# Nanobody replacements against a plant lipid-transfer protein

The target is the non-specific lipid-transfer protein of Amborella trichopoda.

Target sequence: MENIGPCVNYLVIKNGTGTPSTDCCTGVKNLKGMANTTENRRAICNCLENEAAKIPQIDPQAVKMLPEKCRVTLGFPISLNTTCSSIQ

Starting nanobody, numbered sequentially along the chain: EVQLVESGGGLVQPGGSLRLSCVGSGRTLSGYTLGWYRQAPGQEPEFLARIMVSGSIVYADSVKGRFTISRDLAKSTVYLQMDYLKPEDTAVYYCNAINFDVPETAWGQGTQVTVSS

The two are predicted to dock like this:
């Protein structure tokens, strides 16, 4: 699942000071649209964890700010600090 | 803030093994994504391995099959087992911890590994 692949250039900018591309934000909006059940939210969480793991210089502040920078209200937090099975 | 201290580096012959340890203090490591990087003189830092909070593990292609990351959360420690060492593995090795909620990134001060005849 490569919905956040276009976000890599933004996610490695320290302290979340960059601007996500249009393709990156389209991916974020697609994820919001798929997050309609607990099972889908858990699947999205697993996918995001796997993609984040592959980004060597990922910045945690950039991850935290991404929904706001794309003007997306997710209705649930994006967190890589929790086991995905605990997401409701 | 979490504090990280690496140990276990040293001089080893090609083909040998070393086990690096990184001890965390100040906070439990259970909420941290934990990783290892290395930097040789005159080069950019290189990502080696990462263990996510869930236990999912990723390795760089350059060390896959030779290096193993693990953690013991009860001892607040992350490990890097390095087998079949080569001269090109010579570098300062750093552990790293990332908390995505705070957010926070912490680095150790590094431990020297030298692989030489």
């Amino acid at each position: 699942m490569e919905n956040i692949g276009p976000c890599v250039n933004y996610l490695v900018i320290k302290n979340g000071t960059g601007t996500p591309s249009t393709d990156c934000c389209t991916g974020v909006k697609n994820l919001k649209g798929m997050a309609n059940t607990t099972e889908n939210r858990r699947a999205i969480c697993n996918c995001l964890e796997n993609e984040a793991a592959k980004i060597p210089q990922i910045d945690p502040q950039a991850v935290k700010m991404l929904p706001e920078k794309c003007r997306v209200t997710l209705g649930f937090p994006i967190s890589l600090n929790t086991t995905c099975s605990s997401i409701q | 803030e979490v504090q990280l201290v690496e140990s276990g580096g040293g001089l080893v012959q090609p083909g040998g093994s070393l086990r690096l340890s990184c001890v965390g203090s100040g906070r439990t490591l259970s909420g941290y994504t934990l990783g290892w990087y290395r930097q040789a003189p005159g080069q950019e830092p290189e990502f080696l391995a990462r263990i996510m909070v869930s236990g999912s593990i990723v390795y760089a292609d350059s060390v896959k099959g030779r290096f193993t990351i693990s953690r013991d959360l009860a001892k607040s420690t992350v490990y890097l087992q390095m087998d079949y060492l080569k001269p090109e593995d010579t570098a300062v090795y750093y552990c790293n911890a990332i908390n995505f909620d705070v957010p926070e990134t912490a680095w150790g001060q590094g431990t020297q590994v030298t692989v030489s005849s």

All structures and binding effects here come from computation rather than measurement.

## 1. S54K and D101Y

With S54K in CDR2 and D101Y in CDR3, the modelled interaction gets much weaker. In the parent sequence, the best design so far, Ser54 hydrogen-bonds to target Glu49, while Asp101 hydrogen-bonds to target Ser79 and, through backbone, Lys64. The variant has no reliable binding mode, and either larger side chain could be responsible.

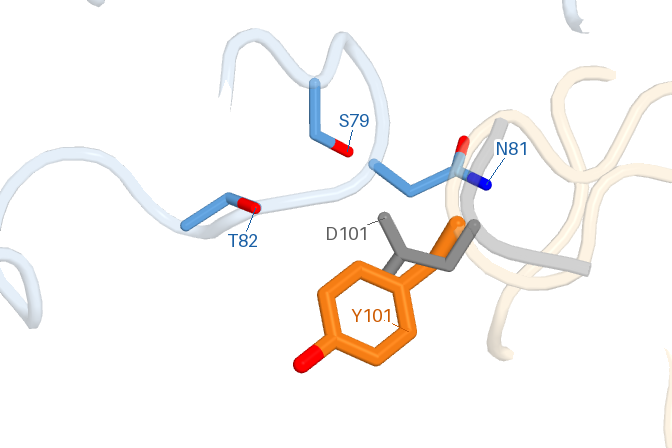
D101Y near target Ser79, Asn81 and Thr82, with the old side chain gray, the new one orange and target residues blue. In every panel, a dashed line is a polar contact in that particular model; a bond that most other predictions lack is treated as absent in the text.

## 2. N99K

The predicted effect of N99K, in CDR3, is strongly negative. Binder Asn99 hydrogen-bonds to Asn81 in a target loop; with lysine, the complex cannot be modelled confidently. A long, positive side chain probably suits this spot poorly.

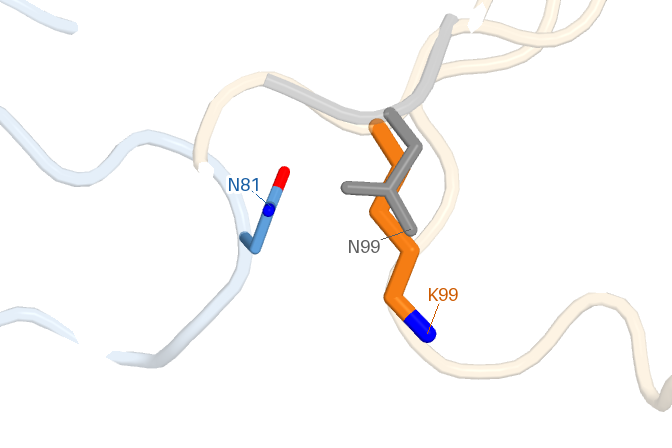
N99K beside target Asn81.

## 3. F100Y

F100Y is far inferior by the score. Phe100 in CDR3 rests against the target's hydrophobic Ile58, Pro60, Val63 and Leu80, and makes a backbone hydrogen bond to Asn81. Tyrosine adds only a hydroxyl, yet no dependable placement emerges. Burying that polar group in a greasy patch may be costly.

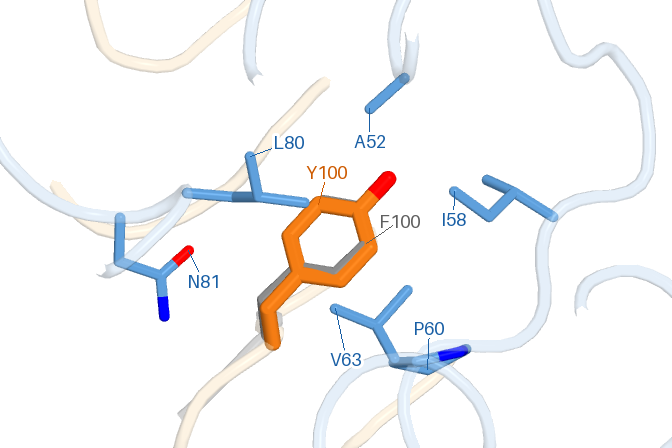
F100Y among target Ile58, Pro60, Val63, Leu80 and Asn81.

## 4. S56N and D101E

The modelled interaction gets stronger with S56N and D101E. Ser56 in CDR2 only grazes target Glu49, whereas asparagine reaches a hydrogen bond with Asn50 on the same helix. Binder Glu101 keeps the contacts with target Lys64 and Asn81 but loses the Ser79 bond. The new amide bond plausibly helps, though neither replacement is tested alone. Both enter the parent sequence.

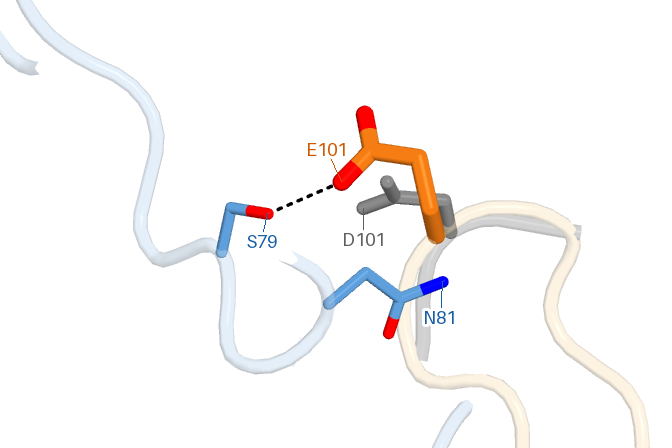
D101E beside target Ser79 and Asn81.

## 5. N56S and P103L

Combining N56S with P103L has a large negative predicted effect. The reversion removes the amide that bonds to target Asn50, and leucine displaces a CDR3 proline lying against target Pro60, Gln61 and Lys64. The binder's position becomes uncertain. Since the starting design accommodates serine, the lost proline is a reasonable suspect.

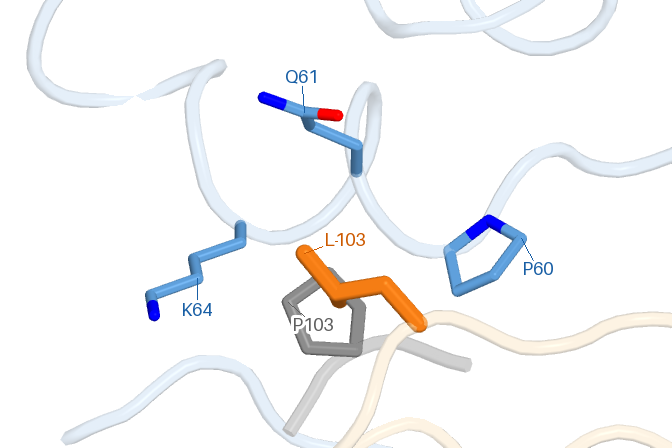
P103L near target Pro60, Gln61 and Lys64.

## 6. M52L and N99L

The variant carrying M52L and N99L is far inferior by the score. Met52 in CDR2 lies against target Glu49 and Ala53, where branched leucine may fit less well. At binder position 99, leucine has no polar group to bond with target Asn81. No trustworthy complex emerges, and the two effects cannot be separated.

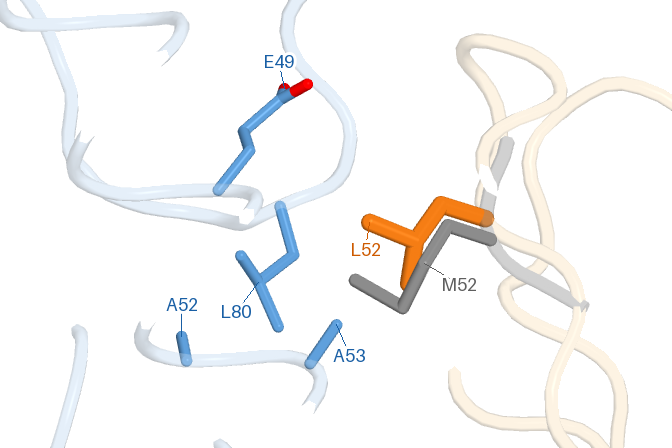
M52L near target Glu49, Ala52, Ala53 and Leu80.

## 7. N99R

N99R makes the modelled interaction much weaker. Arginine gives up the hydrogen bond to target Asn81 and merely brushes Pro60. Binder Gly31 also loses its backbone bond to Asn81, and binder Pro103 leaves target Lys64, although binder Val102 gains a backbone bond there. As with lysine, a long cation appears to unsettle this region.

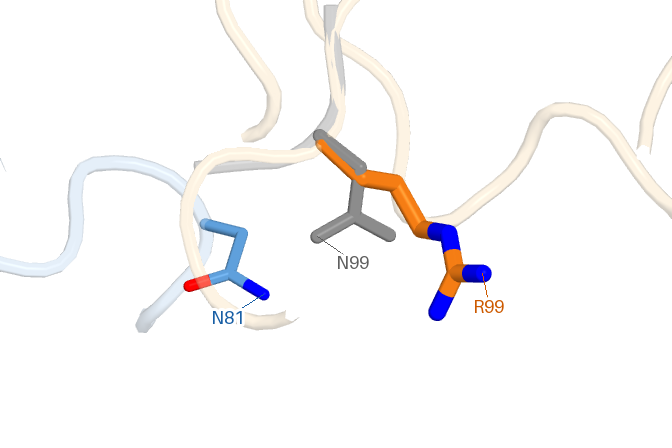
N99R beside target Asn81.

## 8. R50L and F100M

For R50L with F100M, the predicted effect is strongly negative. Arg50 in CDR2 hydrogen-bonds to the backbone of target Ala53, Ile55 and Pro56, which a leucine side chain cannot do. Methionine keeps binder position 100 hydrophobic but lacks a broad, rigid ring. Either loss could explain why no convincing arrangement is found.

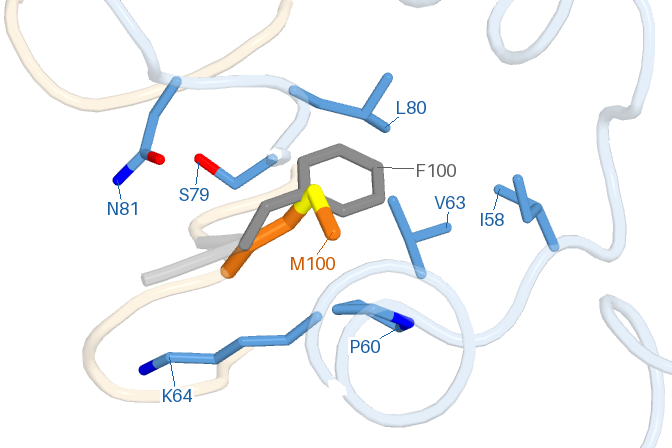
F100M among target Ile58, Pro60, Val63, Leu80 and Asn81.

## 9. G31D and N56D

The modelled interaction weakens sharply with G31D and N56D, leaving the binding mode unresolved. In the parent sequence, Gly31 of CDR1 makes a backbone hydrogen bond to target Asn81, and Asn56 bonds to target Asn50. A side chain at 31 might strain the loop, or a carboxylate at 56 might be repelled by target Glu49.

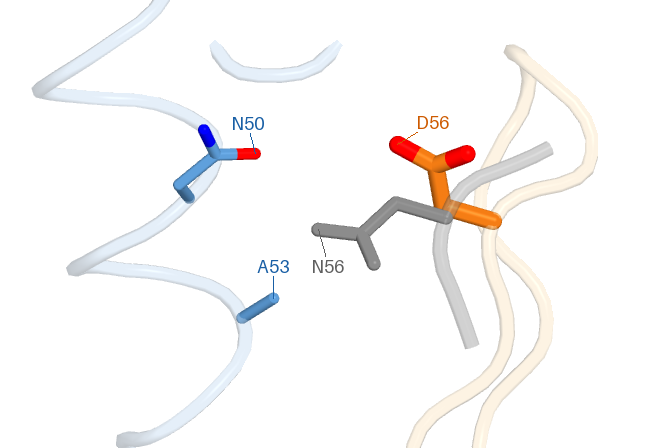
N56D near target Asn50 and Ala53.

## 10. E101D and P103L

E101D together with P103L is far inferior by the score. Aspartate regains the hydrogen bond to target Ser79 but loses the backbone bond to Lys64. Leucine still touches target Pro60, Gln61 and Lys64, so the contacts alone hardly explain so large a drop. Proline's restraint on the loop may be what is missing.

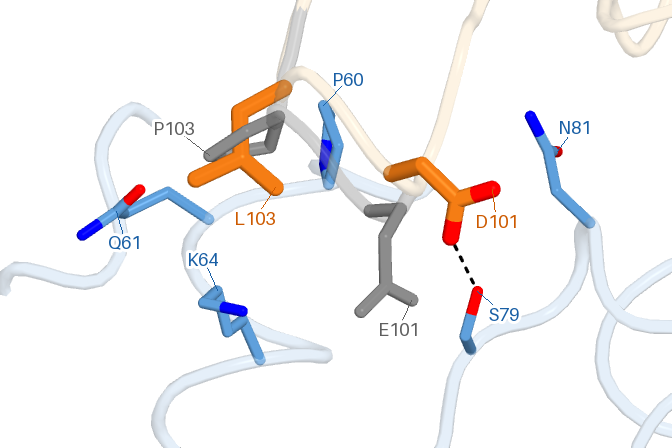
P103L and E101D near target Pro60, Gln61, Lys64, Ser79 and Asn81.

## 11. P103Q

On its own, P103Q has a negative predicted effect. Glutamine retains proline's partners, and binder Val58 gains contact with target Lys54. However, backbone hydrogen bonds disappear between binder Phe100 and target Asn81, and between binder Glu101 and target Lys64. This suggests that proline holds its CDR3 neighbours in place.

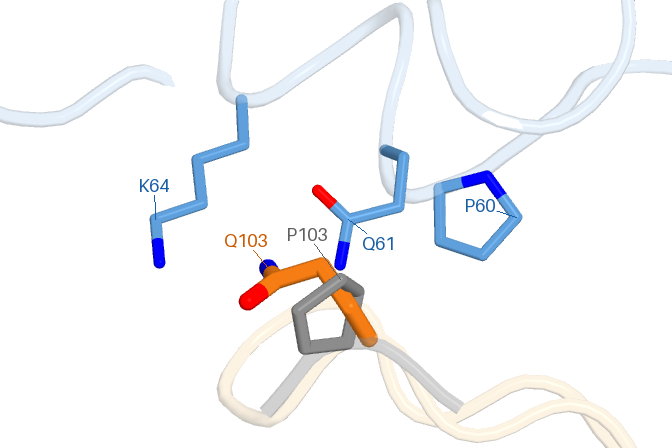
P103Q against target Pro60, Gln61 and Lys64.

## 12. F100W

With F100W, the modelled interaction gets stronger. Tryptophan preserves phenylalanine's contacts and also leans on target Asn81. Binder Arg50 gains a bond to the backbone of target Ala52, and binder Val53 meets target Thr82, while binder Gly31 loses its Asn81 bond. The larger ring probably covers the hydrophobic patch more fully, without tyrosine's protruding hydroxyl. Trp100 joins the parent sequence.

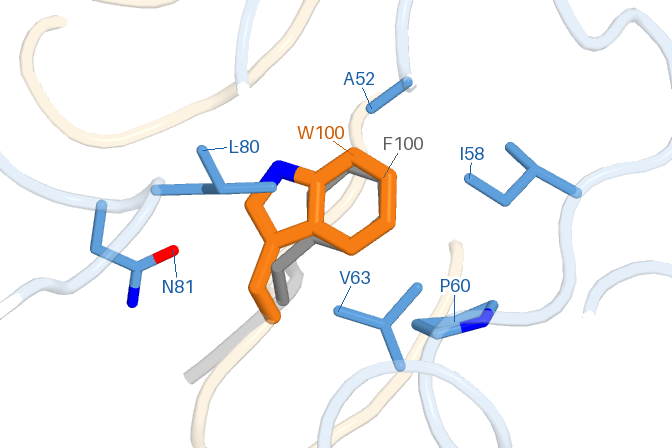
F100W among target Ala52, Ile58, Pro60, Val63, Leu80 and Asn81.

## 13. W100K and E101N

The predicted effect of W100K with E101N is severely negative, and the model cannot settle on a complex. Lysine brings a charge to the hydrophobic patch that tryptophan covered. Asparagine shortens and neutralizes binder Glu101, which in the current parent sequence bonds to both target Lys64 and Ser79. Both replacements may contribute.

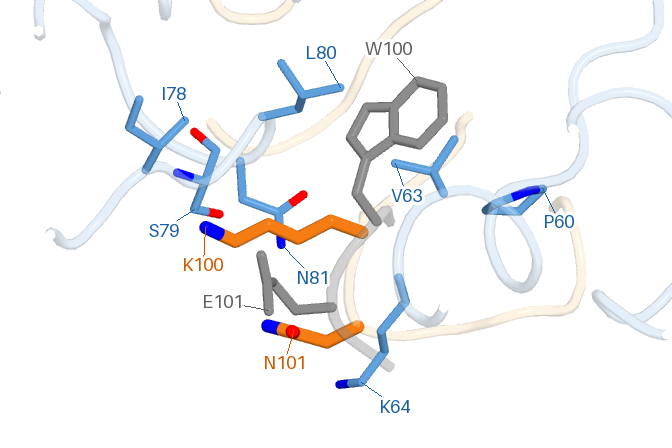
W100K and E101N laid onto the earlier design's pose, near target Pro60, Val63, Lys64, Ser79, Leu80 and Asn81.

## 14. N56Q and N99D

The variant with N56Q and N99D is superior by the score. Glutamine keeps the hydrogen bond to target Asn50 and, being longer, also rests against it. Aspartate, similar in size to asparagine, preserves the bond to target Asn81, and binder Glu101 gains packing against target Ser79. The benefit cannot be assigned to either replacement alone, and both are carried forward.

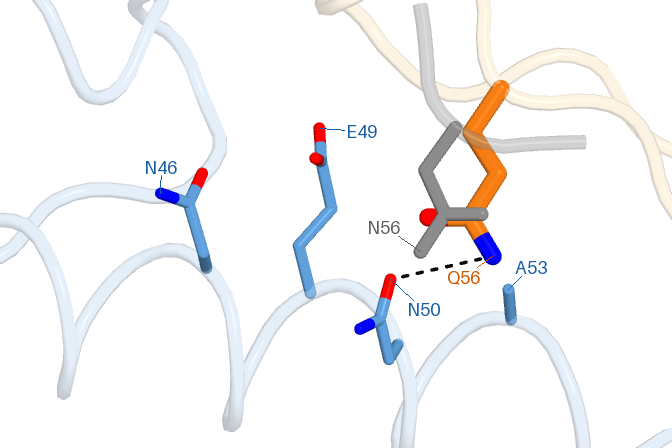
N56Q near target Asn46, Glu49, Asn50 and Ala53.

## 15. S54R

S54R weakens the modelled interaction. Serine bonds to target Glu49 through both side chain and backbone. Arginine keeps the backbone bond, packs against Glu49, forms a salt bridge with it and adds hydrogen bonds to target Asn46 and Asn50. These richer contacts do not explain the decline; immobilizing and desolvating arginine may cost more than they repay.

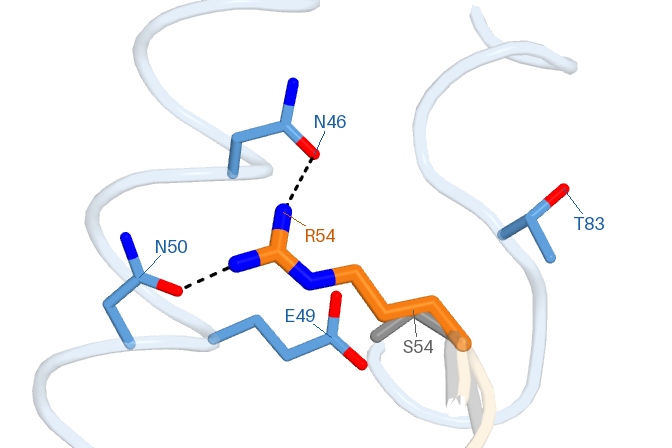
S54R near target Asn46, Glu49, Asn50 and Thr83.

## 16. E101H

E101H is far inferior by the score, with no credible binding mode. Binder Glu101 makes a backbone bond to target Lys64, hydrogen-bonds to Ser79 and lies against Ser79 and Asn81. Histidine may be too bulky here, or may lack a charge useful near the lysine.

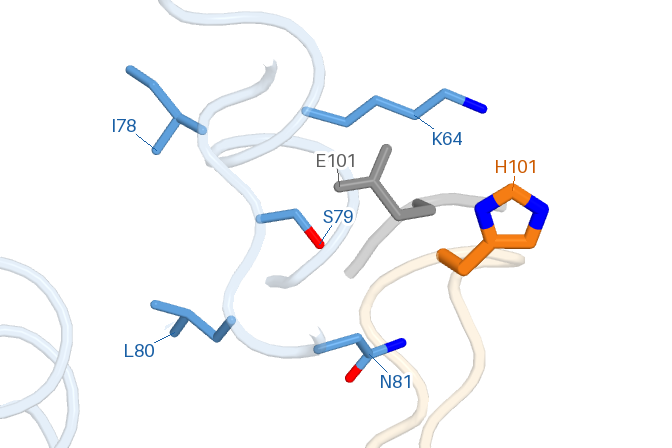
E101H near target Lys64, Ser79, Leu80 and Asn81.

## The resulting design

The best design is variant 14, which differs from the start by S56Q, N99D, F100W and D101E. Its predicted interaction is much stronger than the start's, and its interface is modelled with confidence.

Final sequence: EVQLVESGGGLVQPGGSLRLSCVGSGRTLSGYTLGWYRQAPGQEPEFLARIMVSGQIVYADSVKGRFTISRDLAKSTVYLQMDYLKPEDTAVYYCNAIDWEVPETAWGQGTQVTVSS

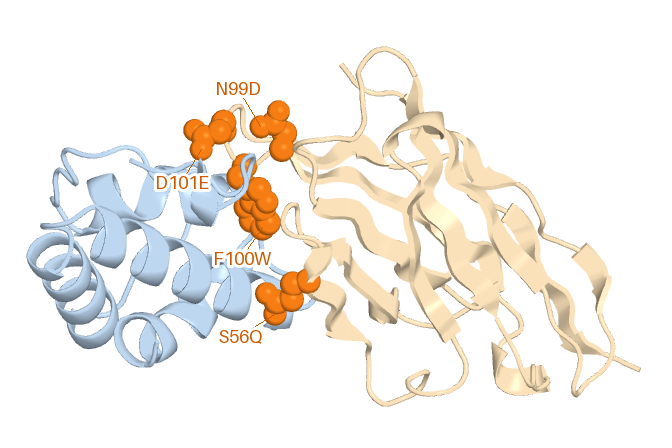
The whole final complex, with the target pale blue, the binder pale orange and side chains that differ from the start as orange spheres.

## What this target wants from a binder

In CDR3, the predictions favor a large, mostly nonpolar aromatic at 100, with tryptophan the best tried, covering target Ile58, Pro60, Val63 and Leu80. Beside it, they favor a short hydrogen-bonding residue at 99, aspartate or asparagine, for target Asn81, and an acid at 101 near target Ser79 and Lys64. Proline at 103 appears to brace this loop.

In CDR2, they favor a small serine at 54 for target Glu49 and a neutral amide at 56 for target Asn50. The best model also retains binder Arg50 bonding to target backbone and binder Met52 against target Glu49 and Ala53, though neither is tested alone. The framework's Tyr37 and Phe47, never varied, meet target Pro56.

The predictions argue against long positive side chains at binder positions 54 and 99, tyrosine at 100, histidine at 101 and the loss of Pro103, even when a replacement keeps or adds contacts.